Editing a minibinder against a Triparma kinesin light chain

The target was kinesin light chain from Triparma, possibly a single domain of it: MGYNELRSCKGKRGRVRNRLHVREAFGEENVVTLNTLNQLGCRLQENGELEESRKVKERCLAGQERVLGEDHKDTLATVMNLGAVYHELEDYEKALEYYERALKGYEKTLGRTHPSTLDTVMNIATVYMDGLKDFGKAE

The starting binder was: MSRKEMMRKARKVVKLLKILKIRIEEAGDEDLDDLSERFDRMWKELEEVKEEMEEEEEEEEEE

Backbone model:
């Protein structure tokens, strides 16, 4: 048994695991992948850990953009979810930025009347409405 | 937030709600009943905010 054989096996396993990890993100077994990151972000959001949820979802989005593309259904869903997290953080400018990106993507890929598209329009309106209600209460 | 900025946001809400109403009607899908209820509630809330703004304006201008 030679030293070169051990290095070859070790490097081979490392590369195979990395490729398998990426494939399992879209397959059946690797729940640590992009979908798991999104689910973790949602659970952090439910626990009130909004900044950590944002960080996790942004990591998820970056991976989805590279692997799936900016207009992929799952990528746009993560964009939408980030809008919601920023909305809860009361960063209305960022929330609108993400929601408007999601709206453009959904209109392009699903059409103007698809439920996902309509939900996004409603969420944008909700952000503006929340800003108005805050103003009314402050006076 | 200034009164001008507030009015700008109110106009955006009105515009978005009008777009939403048209698109919901065009869709004709039962899955949109929940969204339609959210629409109606927001429209009512918007009218309440408008009335509050008009009342405050009258108080500020009253001698």
């Amino acid at each position: 048994m030679g030293y070169n054989e051990l290095r070859s096996c070790k490097g081979k396993r490392g590369r195979v695991r990395n490729r398998l990890h990426v494939r399992e993100a879209f397959g059946e077994e690797n729940v640590v992948t992009l979908n798991t990151l999104n689910q973790l972000g949602c659970r952090l959001q439910e626990n009130g850990e909004l900044e950590e949820s944002r960080k996790v979802k942004e990591r998820c989005l970056a991976g989805q953009e590279r692997v799936l593309g900016e207009d992929h259904k799952d990528t746009l869903a993560t964009v939408m979810n980030l809008g919601a997290v920023y909305h809860e953080l009361e960063d209305y400018e960022k929330a609108l930025e993400y929601y408007e990106r999601a709206l453009k993507g959904y209109e392009k890929t699903l059409g103007r009347t698809h439920p996902s598209t309509l939900d996004t329009v409603m969420n944008i309106a909700t952000v503006y409405m929340d800003g108005l209600k805050d103003f009314g209460k402050a006076e | 937030m200034s009164r001008k900025e507030m009015m700008r946001k109110a106009r955006k809400v009105v515009k978005l709600l009008k777009i939403l109403k048209i698109r919901i009607e065009e869709a004709g899908d039962e899955d949109l009943d929940d969204l339609s209820e959210r629409f109606d509630r927001m429209w009512k809330e918007l009218e309440e905010v408008k009335e509050e703004m008009e009342e405050e304006e009258e108080e500020e201008e009253e001698e």

All structures and outcomes here were computed predictions, and none came from an assay.

Round 1 made L16F+L17E+L46F in the starting binder and was computed to be unfavorable, so the start remained the incumbent, the design on which edits were made. On the binder's first helix, F16 kept the leucine's contacts with target I124, A125 and Y128 and added V121, while position 17 still only grazed A125. On the second helix, F46 lay against target M129 as L46 had, but binder M42 lost that residue. Crowding by the rings, or a new charge beside a nonpolar surface, may have been the cost.

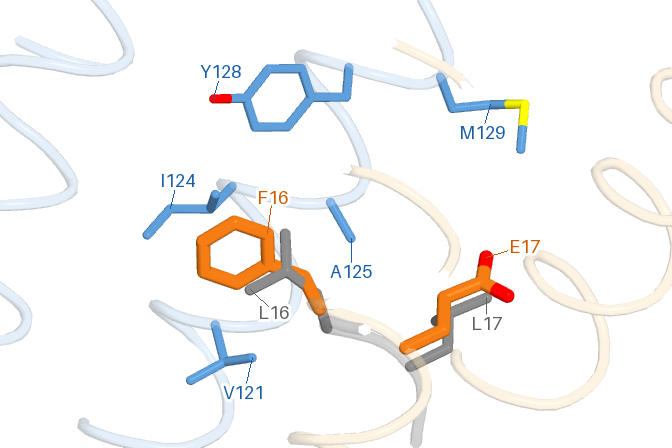
L16F and L17E near target V121, I124, A125 and Y128, with old side chains in gray, new ones in orange and target residues in blue. Each close-up shows one of several predicted models, with close polar atoms joined by dashes; only those that persist from model to model count as bonds in the text.

Round 2, L17I+F39L+L46R, was predicted to bind worse and was dropped. Binder I17 lost the faint contact with target A125, and position 39 stayed at the fringe of target M122. Binder R46 still met target M129, but now set a charge against a nonpolar side chain, a plausible penalty. Binder R38 also lost its hydrogen bond to target N123.

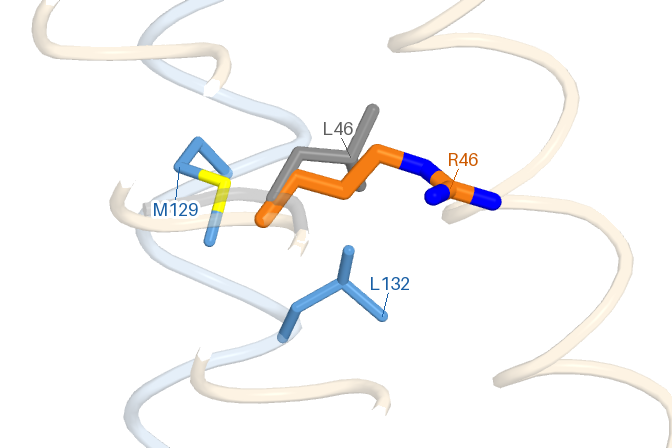
L46R beside target M129 and L132.

In round 3, L20M+M42L was strongly disfavored by the calculation and discarded. Binder L20 had rested on a hydrophobic patch of target L118, V121 and M122, and binder M42 had spanned target M122, A125, T126 and M129. Although both edits preserved nonpolar character, the variant could not be placed reliably on the target, leaving no new contacts to interpret.

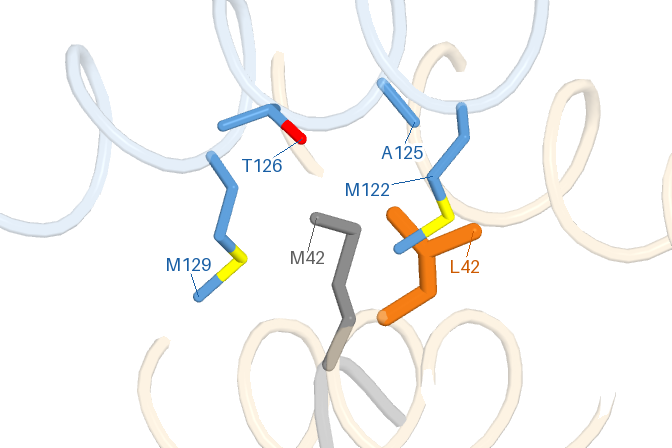
M42L overlaid on the incumbent's pose, with target M122, A125, T126 and M129.

Round 4 tried L20R+R23K+E45R, which was predicted to be very damaging and was not kept. No dependable binding arrangement emerged. The edits put a charge where binder L20 had met the hydrophobic patch, altered the binder arginine that paired with target E107, and reversed the binder charge that paired with target K133. Any of these could have contributed.

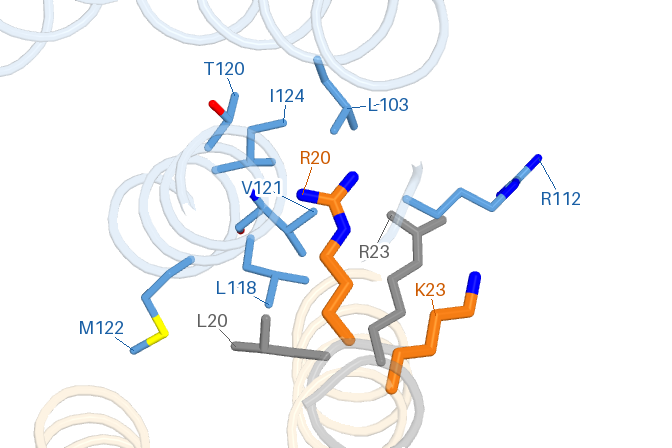
L20R and R23K overlaid on the incumbent's pose, near target R112, L118, V121 and M122.

The predicted effect of K12E+R23N in round 5 was strongly negative, and the incumbent stood. Binder K12 had leaned on target Y128, while binder R23 had formed a salt bridge with target E107 and touched L118 and the like-charged R112. A short, neutral asparagine could not supply that bridge, but the variant's placement was too uncertain to confirm this as the cause.

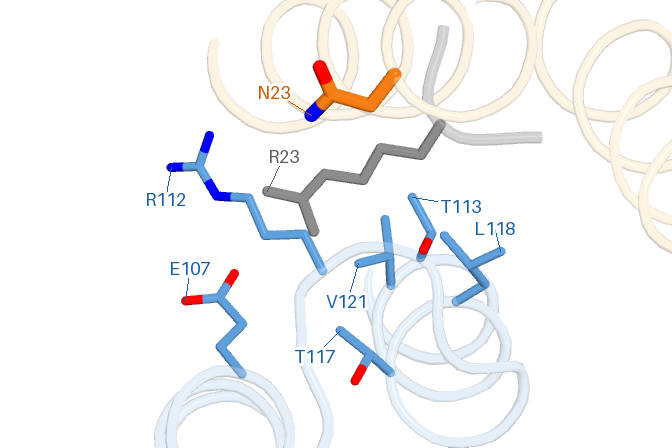
R23N with target E107, R112, T113 and L118.

Round 6, the single edit V14E, was computed to be favorable and became the incumbent. Neither valine nor glutamate at this first-helix position made a lasting contact with the target, and binder V49 slipped off target M129, so the contacts did not explain the gain. Glutamate generally suits an exposed helix better than valine does, which may have mattered.

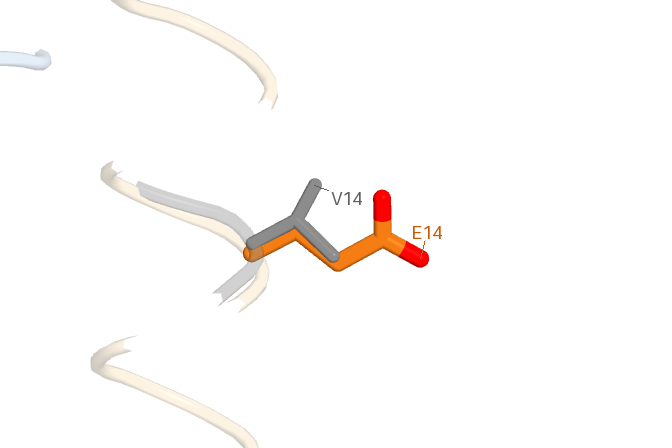
V14E on the binder, with no target residue near enough to draw.

In round 7, M6Q+V13I was predicted to be tolerated, without a gain, and was not adopted. On the binder's first helix, Q6 kept the methionine's contacts with target L132 and F135, and I13 kept the valine's with target Y128 and M129. Binder L32 picked up a contact with target P115. The new side chains appeared to do much the same work as the old.

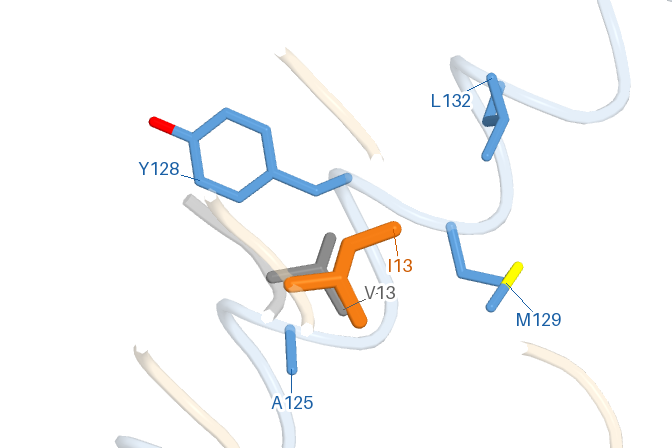
V13I among target A125, Y128, M129 and L132.

Round 8, M6Q+E30M+F39M, was favored by the calculation, and all three edits were carried forward. Binder M30 settled against target P115, which the glutamate had only brushed, and binder V49 regained target M129. Binder Q6 held on to target L132 and F135, and binder M39 remained marginal to target M122. Nonpolar contact with the proline ring was a possible source of the gain, though no edit was isolated.

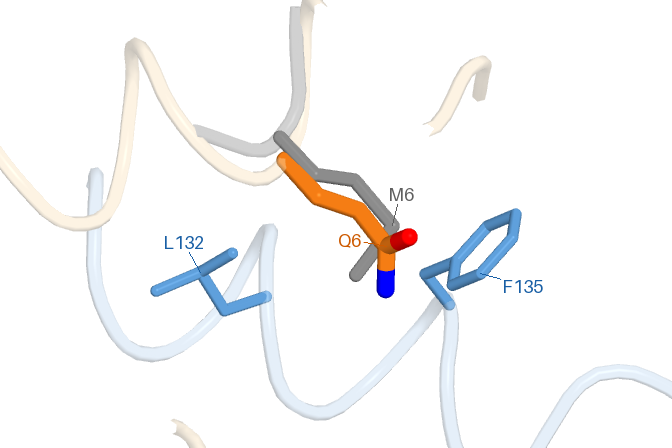
M6Q beside target L132 and F135.

Round 9 tested V13I alone, and its computed effect was neutral, leaving the incumbent in place. Binder I13 covered target Y128 and M129 just as valine had, while on the binder's second helix E45 gained a contact with M129 and V49 lost one. There seemed to be room for the extra carbon but little reward for it.

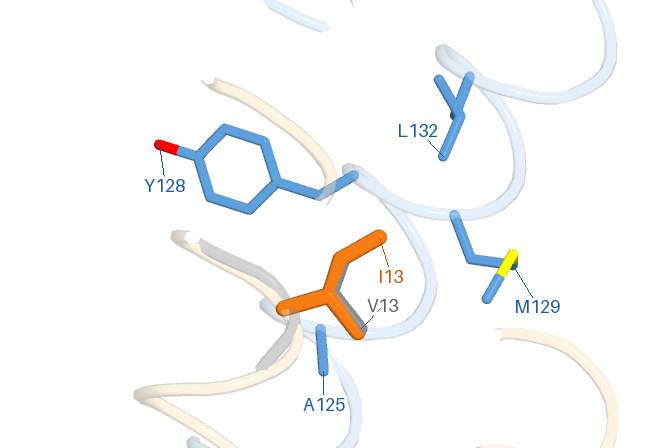
V13I shown with target Y128 and M129, flanked by A125 and L132.

In round 10, L16M+L20N+E26D was predicted to bind far worse and was set aside. Binder M16 retained the leucine's partners, and position 26 remained barely within reach of target T113. Binder N20 hydrogen-bonded to the backbone of target L118 and still touched L118 and V121, but lost M122. Binder L17 and M39 moved onto M122, and binder K12 gained a hydrogen bond to target Y128. These additions perhaps could not repay the cost of putting a polar amide on the hydrophobic patch.

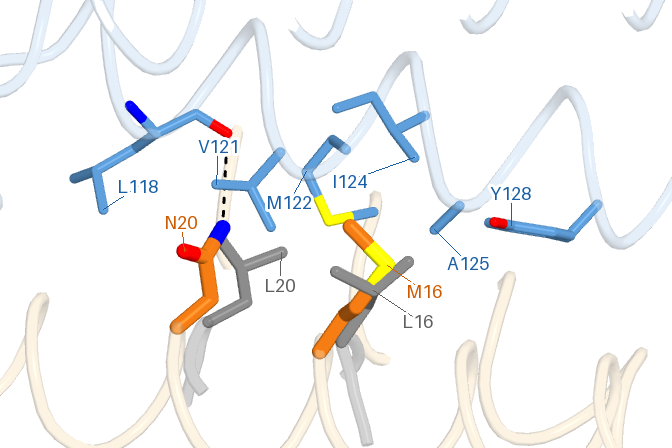
L16M and L20N over target L118, V121, M122, I124, A125 and Y128.

Round 11, M39A+M42K, made little predicted difference and was not retained. Binder A39, like the methionine, only skimmed target M122. Binder K42 gave up target A125 but kept M122, T126 and M129, and binder R38 gained a salt bridge with target D119. The lysine's long hydrocarbon stem may have stood in for methionine, or the position may have mattered little.

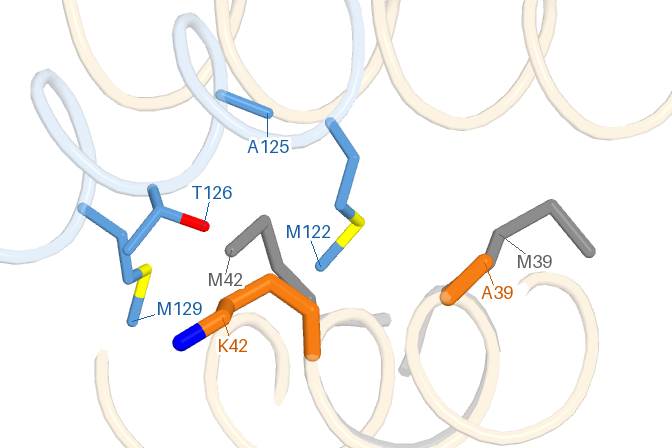
M42K and M39A with target M122, A125, T126 and M129.

L20F+L35M+V49K, in round 12, was computed to be unfavorable, so the incumbent stayed. Binder F20 covered the same patch as leucine. Binder M35 kept target L118 but traded M122 for P115 and D119, and binder K49 reached target L132 as well as M129. Binder R38 gained polar bonds to target D119 and T126, and binder L17 met target M122, but binder L32 and M42 lost target L118 and M129, respectively. The larger or longer side chains may have disturbed the fit around L118.

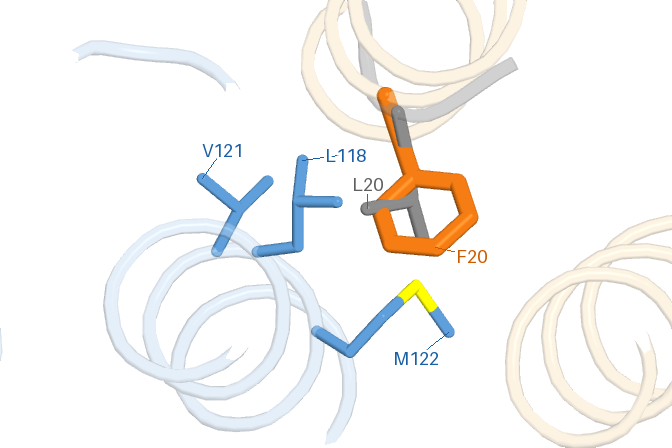
L20F against target L118, V121 and M122.

Round 13 introduced M1I+L20K, which the calculation heavily disfavored, and it was dropped. In the incumbent, M1 at the binder's tip had touched target F135. The variant had no trustworthy placement, but lysine facing target L118, V121 and M122 was the likelier culprit, since that patch offered no partner for a charge.

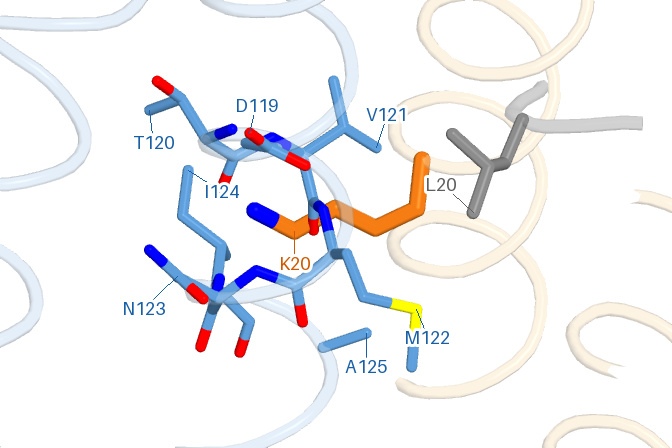
L20K overlaid on the incumbent's pose, near target D119, V121, M122 and A125.

In round 14, K9V+V13I+M39R was predicted to be advantageous and became the incumbent. Binder V9 took over the lysine's contacts with target Y128 and L132, binder I13 stayed on target Y128 and M129, and binder R39 hardly reached target M122. Binder V49 lost M129. Because V13I alone had been neutral, the gain probably required one or both of the other edits. Valine may have suited its nonpolar neighbors better than lysine, but the contacts did not settle this.

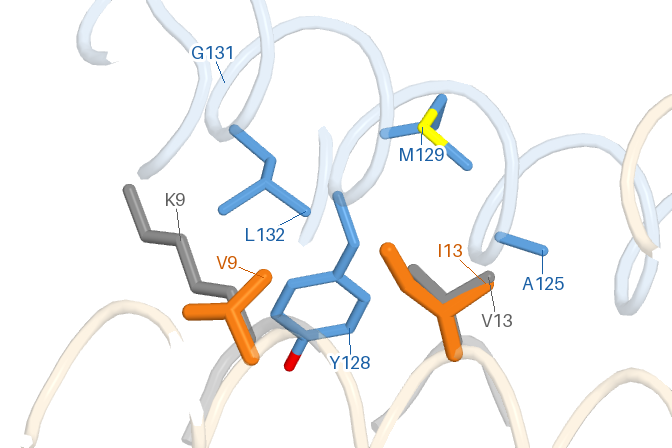
V13I and K9V with target Y128, M129 and L132.

The predicted effect of round 15, M30P+D34P, was positive, and both prolines were carried forward. Binder M30 had by then lost its hold on target P115, and neither position touched the target steadily before or after the edits. The only new contact was a hydrogen bond from binder R38 to target T126. Proline restricts the backbone, so the pair may have adjusted how the beginning of the second helix sat.

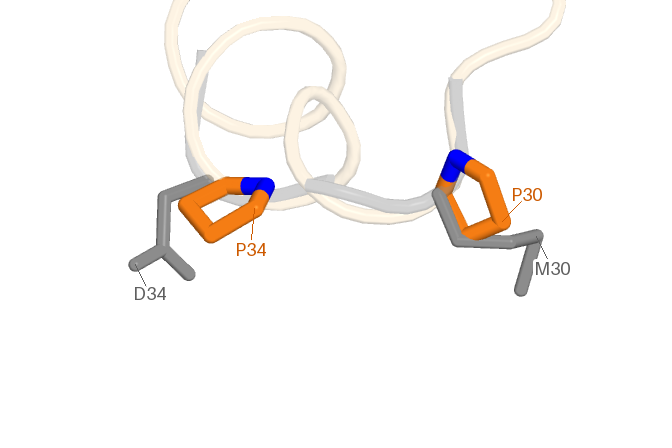
M30P and D34P on the binder, with no target residue close enough to show.

Round 16, L20F+L32A+E45Q, was computed to be highly unfavorable and was rejected. Binder F20 stayed on the hydrophobic patch, but A32 no longer reached target P115 or L118. Binder Q45 lost the salt bridge to target K133 and kept only glancing contact with it and M129. Binder I24 and R39 gained target L118 and M122, respectively, while binder L35 lost M122. Added bulk, lost nonpolar cover and the missing charge pair could each have played a part.

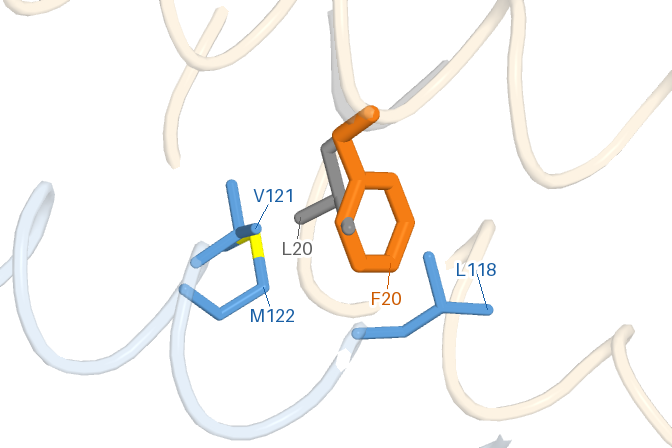
L20F shown with target L118, V121 and M122.

In round 17, L16F+L32E was predicted to bind much worse, and the incumbent was unchanged. Binder F16 kept target V121, I124 and Y128 but lost A125, and binder E32 came away from target P115 and L118. As in round 16, a large loss accompanied the removal of L32, suggesting that those target residues needed a nonpolar partner, although the ring at 16 may also have hurt.

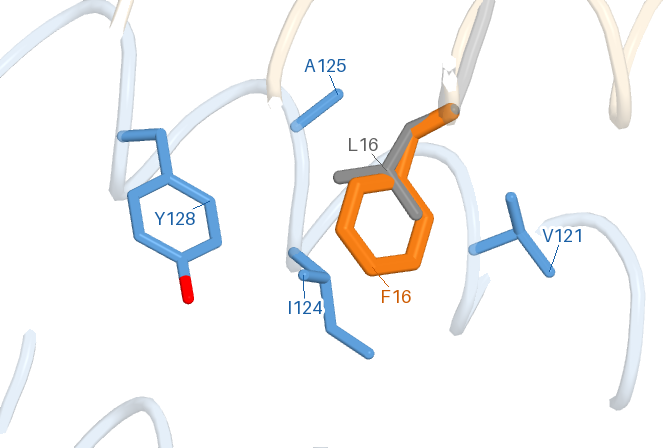
L16F among target V121, I124, A125 and Y128.

Round 18, M42A alone, was predicted to be tolerated, with no real change, and was not adopted. The binder methionine had stretched across target M122, A125, T126 and M129, whereas alanine only grazed M122 and M129. Together with round 11, this suggested that M42 contributed little despite its broad contact, and that L20M was the likelier cause of the loss in round 3.

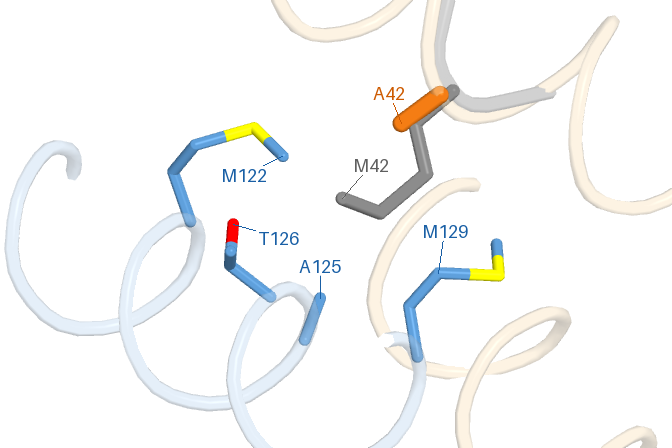
M42A facing target M122, A125, T126 and M129.

The best design overall came from round 15 and carried M6Q+K9V+V13I+V14E+E30P+D34P+F39R relative to the start. It was predicted to bind far better than the starting binder, with a confidently modelled interface. Its sequence was: MSRKEQMRVARKIEKLLKILKIRIEEAGDPDLDPLSERRDRMWKELEEVKEEMEEEEEEEEEE

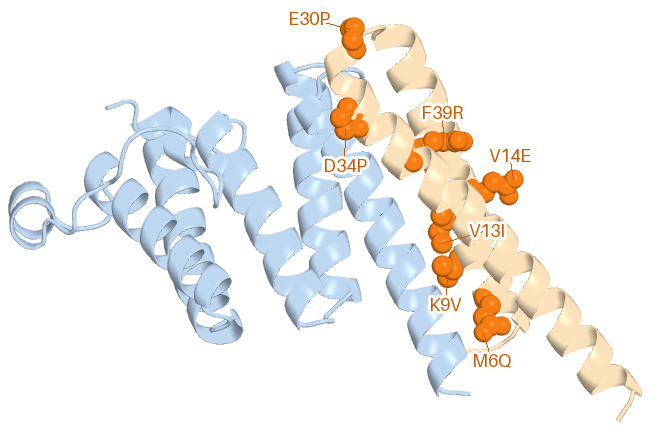
The whole final complex, with the target in pale blue, the binder in pale orange and side chains that differ from the start as orange spheres.

The predictions favored a binder that laid medium-sized aliphatic side chains along the target's helical surface from P115 to L132. The core appeared to be binder L20 on target L118, V121 and M122, binder L16 on target V121, I124, A125 and Y128, and binder L32 and L35 around target L118. Every variant that replaced one of these leucines was disfavored, though always alongside other edits. The case was strongest at position 20, where methionine, phenylalanine, asparagine, lysine and arginine all appeared only in disfavored designs.

Around that core, the favored design paired binder R23 with target E107 and binder E45 with target K133, and used binder R38 for hydrogen bonds to target N123 and T126. It placed branched nonpolar residues at binder positions 9 and 13, against target Y128. Binder position 42 accepted alanine or lysine, and position 6 accepted glutamine. Gains also came away from the contact surface, with glutamate at 14 and the prolines at 30 and 34 taken together. The predictions argued against charged or polar residues at binder position 20, aromatic rings at 16 or 20, a small or acidic residue at 32, replacing L46 with phenylalanine or arginine, and giving up either salt bridge.